The binder covered a face of the glucose-subfamily PTS IIA component from Rubrobacter in which nonpolar side chains from strands and loops lay beside two histidines and among several charged residues. It was a 75-residue minibinder that laid two helices across this surface.

Target sequence: MEVLSPISGRAVPLEEVPDEVFAGGMAGRGAAVVPDSGGVAVAPVSGTLVKLFEGGHAFGIETADGVELIVHLGLDTIELRGDGFERLAAEGEEVEAGQPVVRFDLERIRSAGYDPITPVVVTNPEEHPVGGLRTGPVAAGEPLFETRG

Starting binder sequence: SEEEKEELIEETTKEIVDFAENMVKRLEKFVKEVLAEAEEDEEKEEKAEEKVEIRWKSMVPMIQAFIEIELPHLL

Computed backbone of the complex, before any changes:
Amino acid sequence: MEVLSPISGRAVPLEEVPDEVFAGGMAGRGAAVVPDSGGVAVAPVSGTLVKLFEGGHAFGIETADGVELIVHLGLDTIELRGDGFERLAAEGEEVEAGQPVVRFDLERIRSAGYDPITPVVVTNPEEHPVGGLRTGPVAAGEPLFETRG
Amino acid sequence: SEEEKEELIEETTKEIVDFAENMVKRLEKFVKEVLAEAEEDEEKEEKAEEKVEIRWKSMVPMIQAFIEIELPHLL
């Protein structure tokens, strides 16, 4: 199955994320996107929105095939406590790939001193191997990588 | 401040605990559905155990990932 980029920007290997949890593979396997504009983060896959943090900085989706996926908007951005984020979907909702989930303010994240790089990880890659990793320019809703459904 | 940091740790912990409870409830529902199907067929009963094992093993890494991502840097 294709995993779509949640945001527009530049796709980079997860190992380039300046956070050991992501770069070291502790959260799973996938890619990251360095945003080039603020806007709307979309669901990378269809499924149940099993977690949407109250502050809107991160969310998790479980697909019908059991893929467990996290999108984390920026690094350490839980510390913003929702400043710069607006939830557009509800936790527990069924979402379609490309559906709006969170609106984020790139300038607010940067001006507050946080890195806006956005990891997108499959947390169960042993059951759902990751491949087809893209690098370079990507628009929100375009393919970012693949995982076995 | 140190007090604001401790509040954030507590709030974050509560959100992750609530998420874990939600995932356990989703597992409970899944188990009940699978067991209802298995009551009619012994062959389905053996497959039911495999399905349940696969499902809960998939949930644990996601909970662990949120813990690893959100809590250590707040310390």

All structures were computed, and the effect of each mutation was inferred from the predicted interface rather than measured. Each step modified the template, meaning the best design up to that point.

## Step 1: M62F+L74S

Benchmarked against the starting design, M62F+L74S ranked higher for predicted binding and became the template. Binder Phe62, like the methionine before it, lay against target Val50, Gly60, Glu68, Ile70 and Thr123, while Ser74 gave up the leucine's contact with target Glu79. Binder Asn22 gained a hydrogen bond to the target's Val50 backbone. The rigid ring may have covered the strands better, although the two mutations were not separated here.

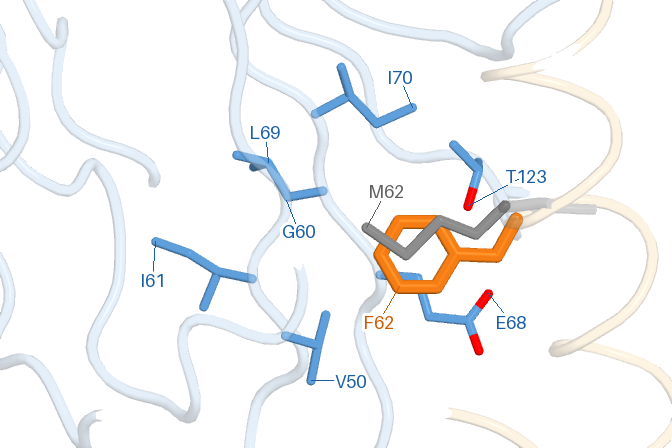
M62F, with the old side chain gray, the new one orange and target residues, including Val50, Gly60 and Ile70, blue. In every panel, a dashed line is a polar contact in that particular model; the text counts only contacts that most of the models share.

## Step 2: I16F+S58N

Judged against the template, I16F+S58N conferred greatly diminished predicted binding. Binder Phe16 pressed against target Phe53, which isoleucine had only grazed, and Asn58 preserved serine's hydrogen bond to target Asn124. The contacts offered no clear explanation, though either larger side chain may have fitted poorly.

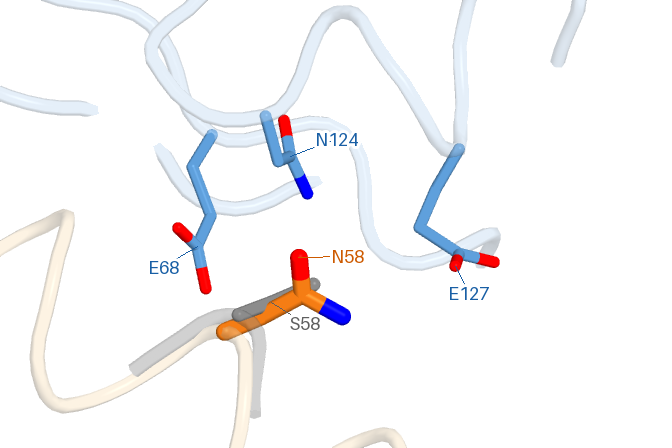
S58N beside target Glu68, Asn124 and Glu127.

## Step 3: E68L

Relative to the template, E68L gave a binder predicted to be about equivalent, and it was not kept. Binder Leu68 retained the contact with target Val21 and added Met26, but this extra nonpolar packing brought no evident benefit.

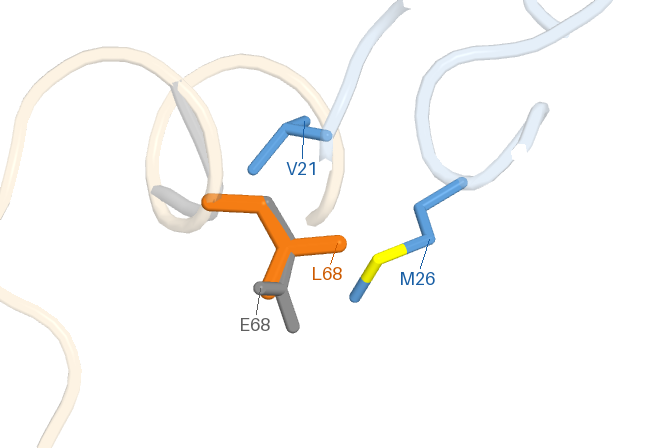
E68L beside target Val21 and Met26.

## Step 4: E15K+S58N

The E15K+S58N variant ranked far below the template for predicted binding. Binder Glu15 had formed a salt bridge with target Lys51 and a hydrogen bond to the target's Glu54 backbone, while Ser58 had bonded to target Asn124. The variant could not be placed reliably, leaving its contacts unknown. Repulsion between the lysines was plausible, but S58N may also have contributed.

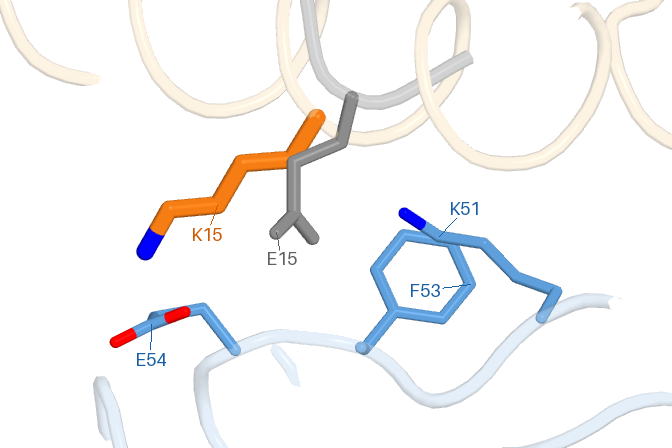
E15K near target Lys51, Phe53 and Glu54, with the variant superimposed on the template's pose.

## Step 5: F62L

Compared with the template, F62L diminished predicted binding. Binder Leu62 still touched target Glu68 and Ile70 but no longer reached Val50, Gly60 or Thr123. Both methionine and phenylalanine had spanned this patch, suggesting that reach mattered as well as hydrophobicity.

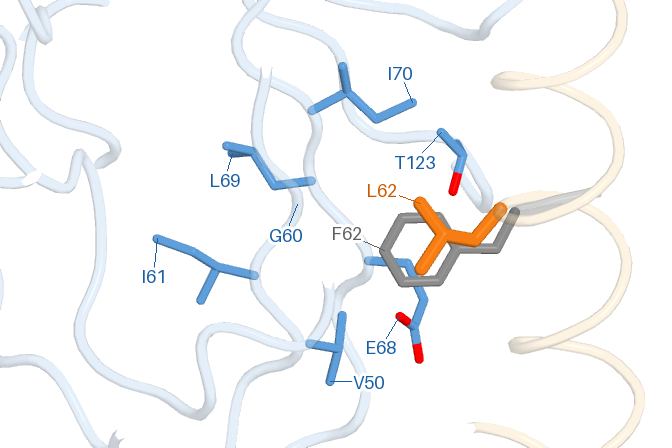
F62L among target Val50, Gly60, Glu68, Ile70 and Thr123.

## Step 6: F19E

F19E was predicted to make the design a much poorer binder than the template. Binder Phe19 had rested on target Val50 and Lys51, whereas Glu19 formed a salt bridge with that lysine, and binder Glu11 lost its bridge to target Arg81. The new charge pair apparently could not replace aromatic packing.

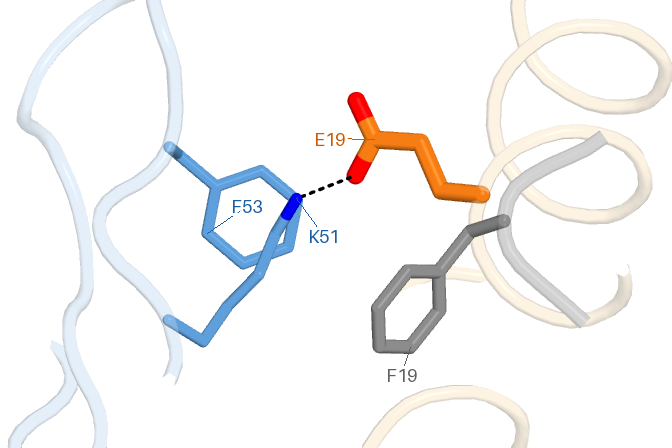
F19E near target Lys51 and Phe53, with the template superimposed on the new pose.

## Step 7: E68R

The E68R variant ranked about level with the template for predicted binding and was not adopted. Binder Arg68 left target Val21 for Met26, touching it and hydrogen-bonding to its backbone. With glutamate, leucine and arginine faring alike, charge seemed unimportant here.

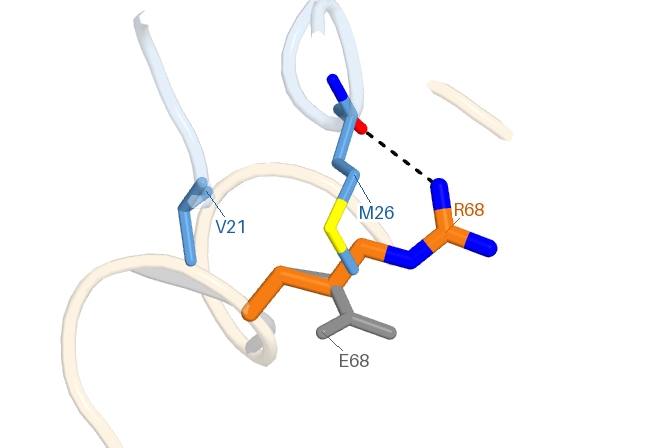
E68R beside target Val21 and Met26.

## Step 8: I54H

Judged against the template, I54H conferred no appreciable change in modelled binding and was set aside. Binder His54 kept isoleucine's contact with target Glu127 and added His128, suggesting a tolerant position where further contact mattered little.

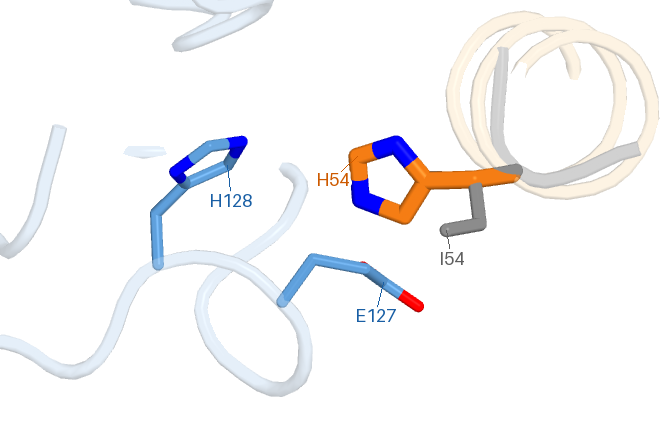
I54H beside target Glu127 and His128.

## Step 9: R26N+F66Q

Relative to the template, R26N+F66Q yielded a much poorer predicted binder. Binder Asn26 lost arginine's salt bridge with target Glu62 and its packing against Thr48 and Val50. Binder Gln66 kept target Phe53 but lost Lys51 and Ile70. Both helices thus surrendered contacts, and the penalty could not be apportioned between them.

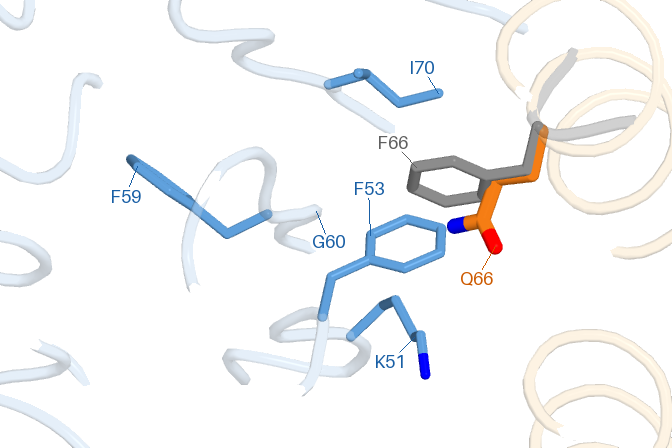
F66Q near target Lys51, Phe53 and Ile70.

## Step 10: S58V

Benchmarked against the template, S58V ranked far lower for predicted binding. Binder Val58 touched target Glu68 and Glu127 but lacked the hydroxyl to hydrogen-bond with Asn124. The lost bond, or a branched nonpolar group set between acidic residues, probably accounted for the decline.

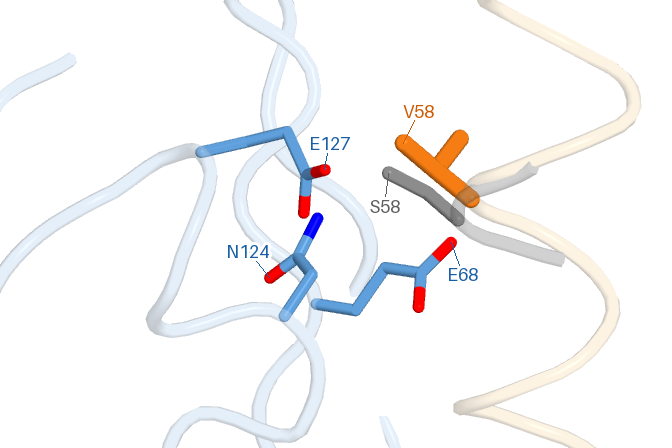
S58V among target Glu68, Asn124 and Glu127.

## Step 11: I69W

I69W conferred weaker predicted binding than that of the template. Binder Trp69 retained contacts with target Phe22, Ala27, Ile70 and His72 and added Val21 and Val121. Broader contact did not help, perhaps because the indole was too bulky for a site that accommodated isoleucine.

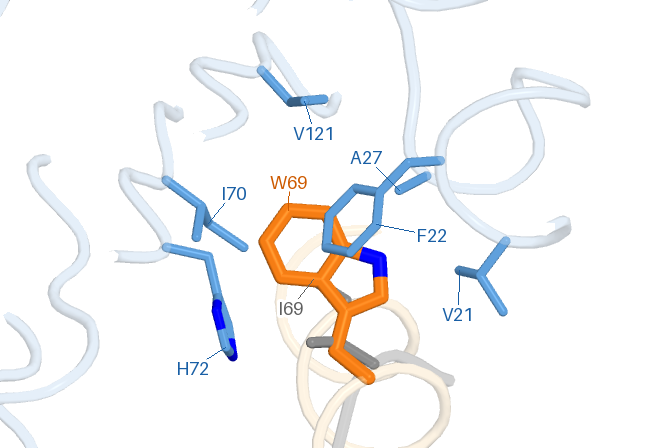
I69W among target Val21, Phe22, Ala27, Ile70, His72 and Val121.

## Step 12: P61L

Relative to the template, P61L made the design a better predicted binder, and this variant became the new template. Binder Pro61 had only brushed target Thr123, whereas Leu61 settled against Asn124. The gain may have come from this packing or from removing a proline, which cannot donate a backbone hydrogen bond, from the second helix.

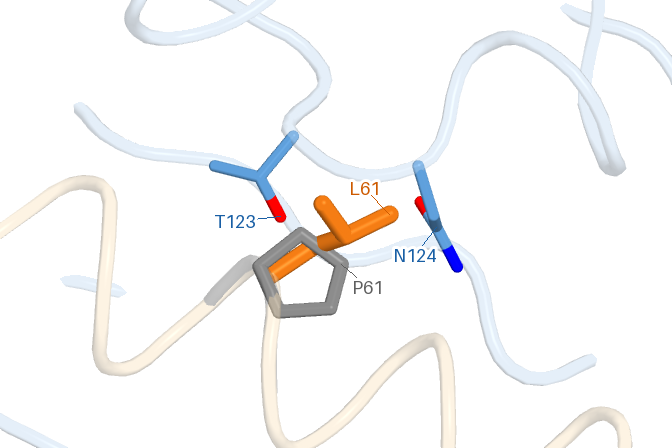
P61L beside target Thr123 and Asn124.

## Step 13: M23E

The M23E variant ranked about equally with the new template for predicted binding and was not retained. Binder Glu23 lost methionine's contact with target Val50 and approached the like-charged target Glu62, while binder Asn22 lost its hydrogen bond. The contacts did not explain why these changes were tolerated.

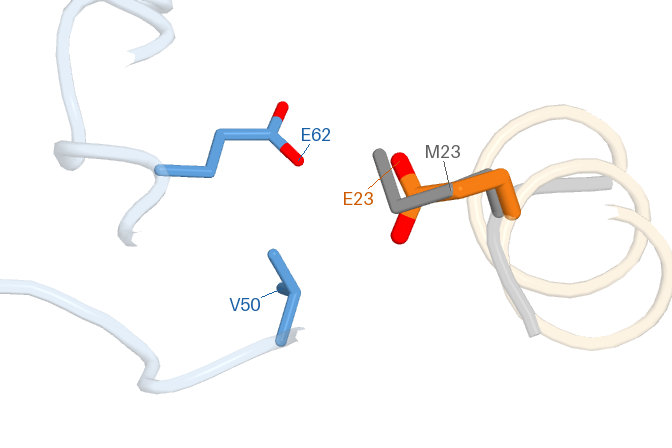
M23E near target Val50 and Glu62.

## Step 14: K5R+E68L

Judged against the template, K5R+E68L left computed binding essentially unchanged, and neither mutation was carried forward. Binder position 5 made no lasting target contact as lysine or arginine. Binder Leu68 added target Val21 to the existing Met26 contact, again without evident benefit.

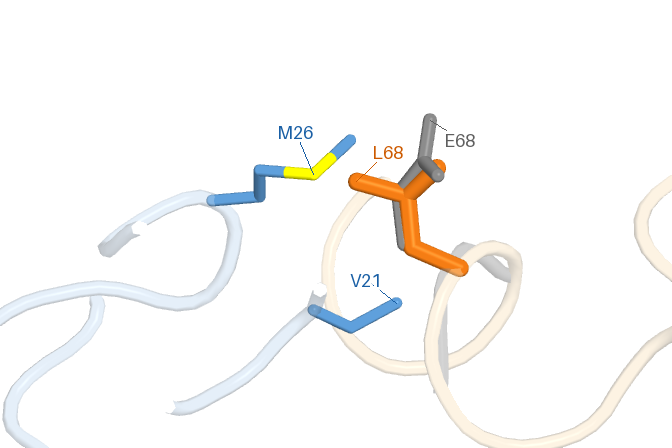
E68L with target Val21 and Met26.

## Step 15: E42G

E42G produced a binder expected to be roughly equivalent to the template, which stayed as it was. Binder position 42, in the second helix, engaged the target with neither residue. Glycine tends to destabilize helices, but no such cost was apparent at the interface.

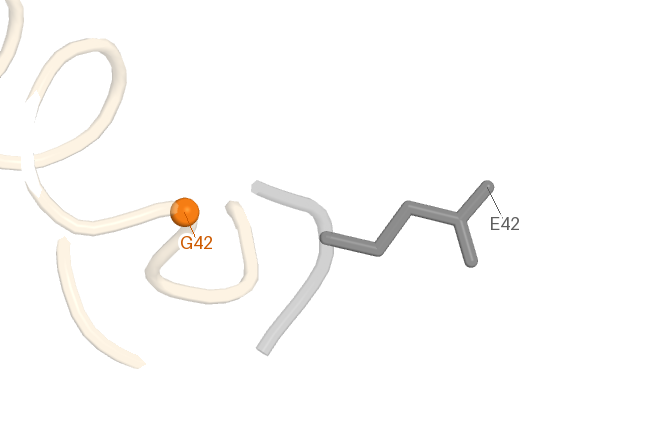
E42G, with the template superimposed on the new pose and no target residue near enough to draw.

## Step 16: S58K+E70F

Benchmarked against the template, S58K+E70F ranked far lower for predicted binding. Binder Lys58 exchanged the hydrogen bond to target Asn124 for a salt bridge with Glu127 and a hydrogen bond to His128. Binder Phe70 still lay against target Phe53, His57, His72 and Ile78 and added Ala58, but lost glutamate's hydrogen bonds to both histidines. Either polar loss could have been responsible.

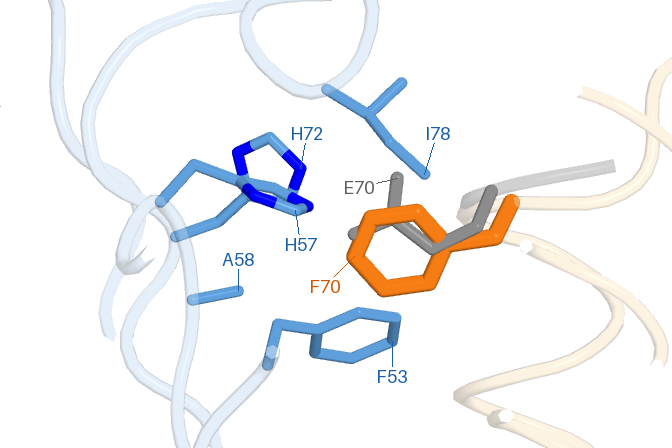
E70F among target Phe53, His57, Ala58, His72 and Ile78.

## Step 17: E7W+F66Q

Compared with the template, E7W+F66Q sharply diminished predicted binding. Binder Trp7 leaned on target Arg81, which lost its contact with binder Leu8 and its salt bridge with binder Glu11. Binder Gln66 again lost target Lys51 and Ile70. The parallel with step 9 cast suspicion on F66Q, although it was never tested alone.

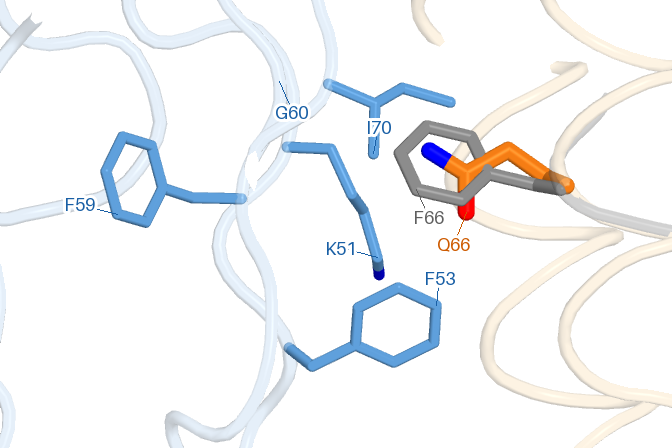
F66Q with target Lys51, Phe53 and Ile70.

## The final design and the target's preferences

The best design came from step 12 and carried P61L+M62F+L74S. Its interface was modelled with confidence, and it ranked far above the starting design for predicted binding.

Final binder sequence: SEEEKEELIEETTKEIVDFAENMVKRLEKFVKEVLAEAEEDEEKEEKAEEKVEIRWKSMVLFIQAFIEIELPHSL

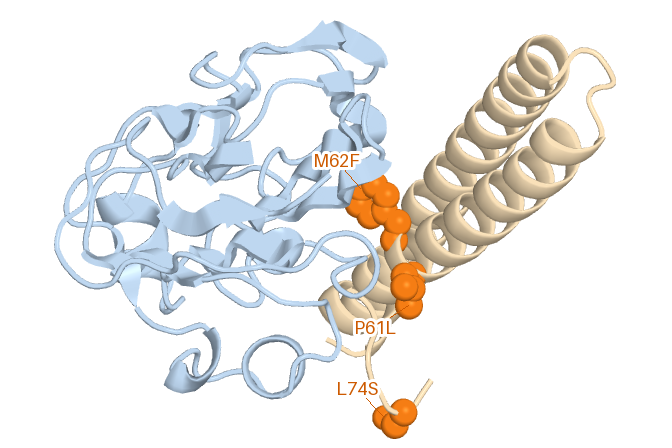
The final complex, with the target pale blue, the binder pale orange and side chains that differ from the start as orange spheres.

The predictions favored an aromatic core, with binder Phe19, Phe62 and probably Phe66 covering the target's Val50, Lys51, Phe53 and Ile70. Beside it, they preferred leucine to proline at binder position 61, isoleucine to tryptophan at 69, and a small serine at 58 hydrogen-bonded to target Asn124. The favored design also paired binder Glu15 with target Lys51, Arg26 with target Glu62, and Glu70 with target His57 and His72, although these three binder residues were altered only alongside other mutations.

Binder positions 5, 23, 42, 54 and 68 tolerated the substitutions tried, without gain. The predictions argued against an acidic residue at 19, a shorter side chain at 62, extra bulk at 69 and every variant that replaced Ser58, even when the change brought new contacts.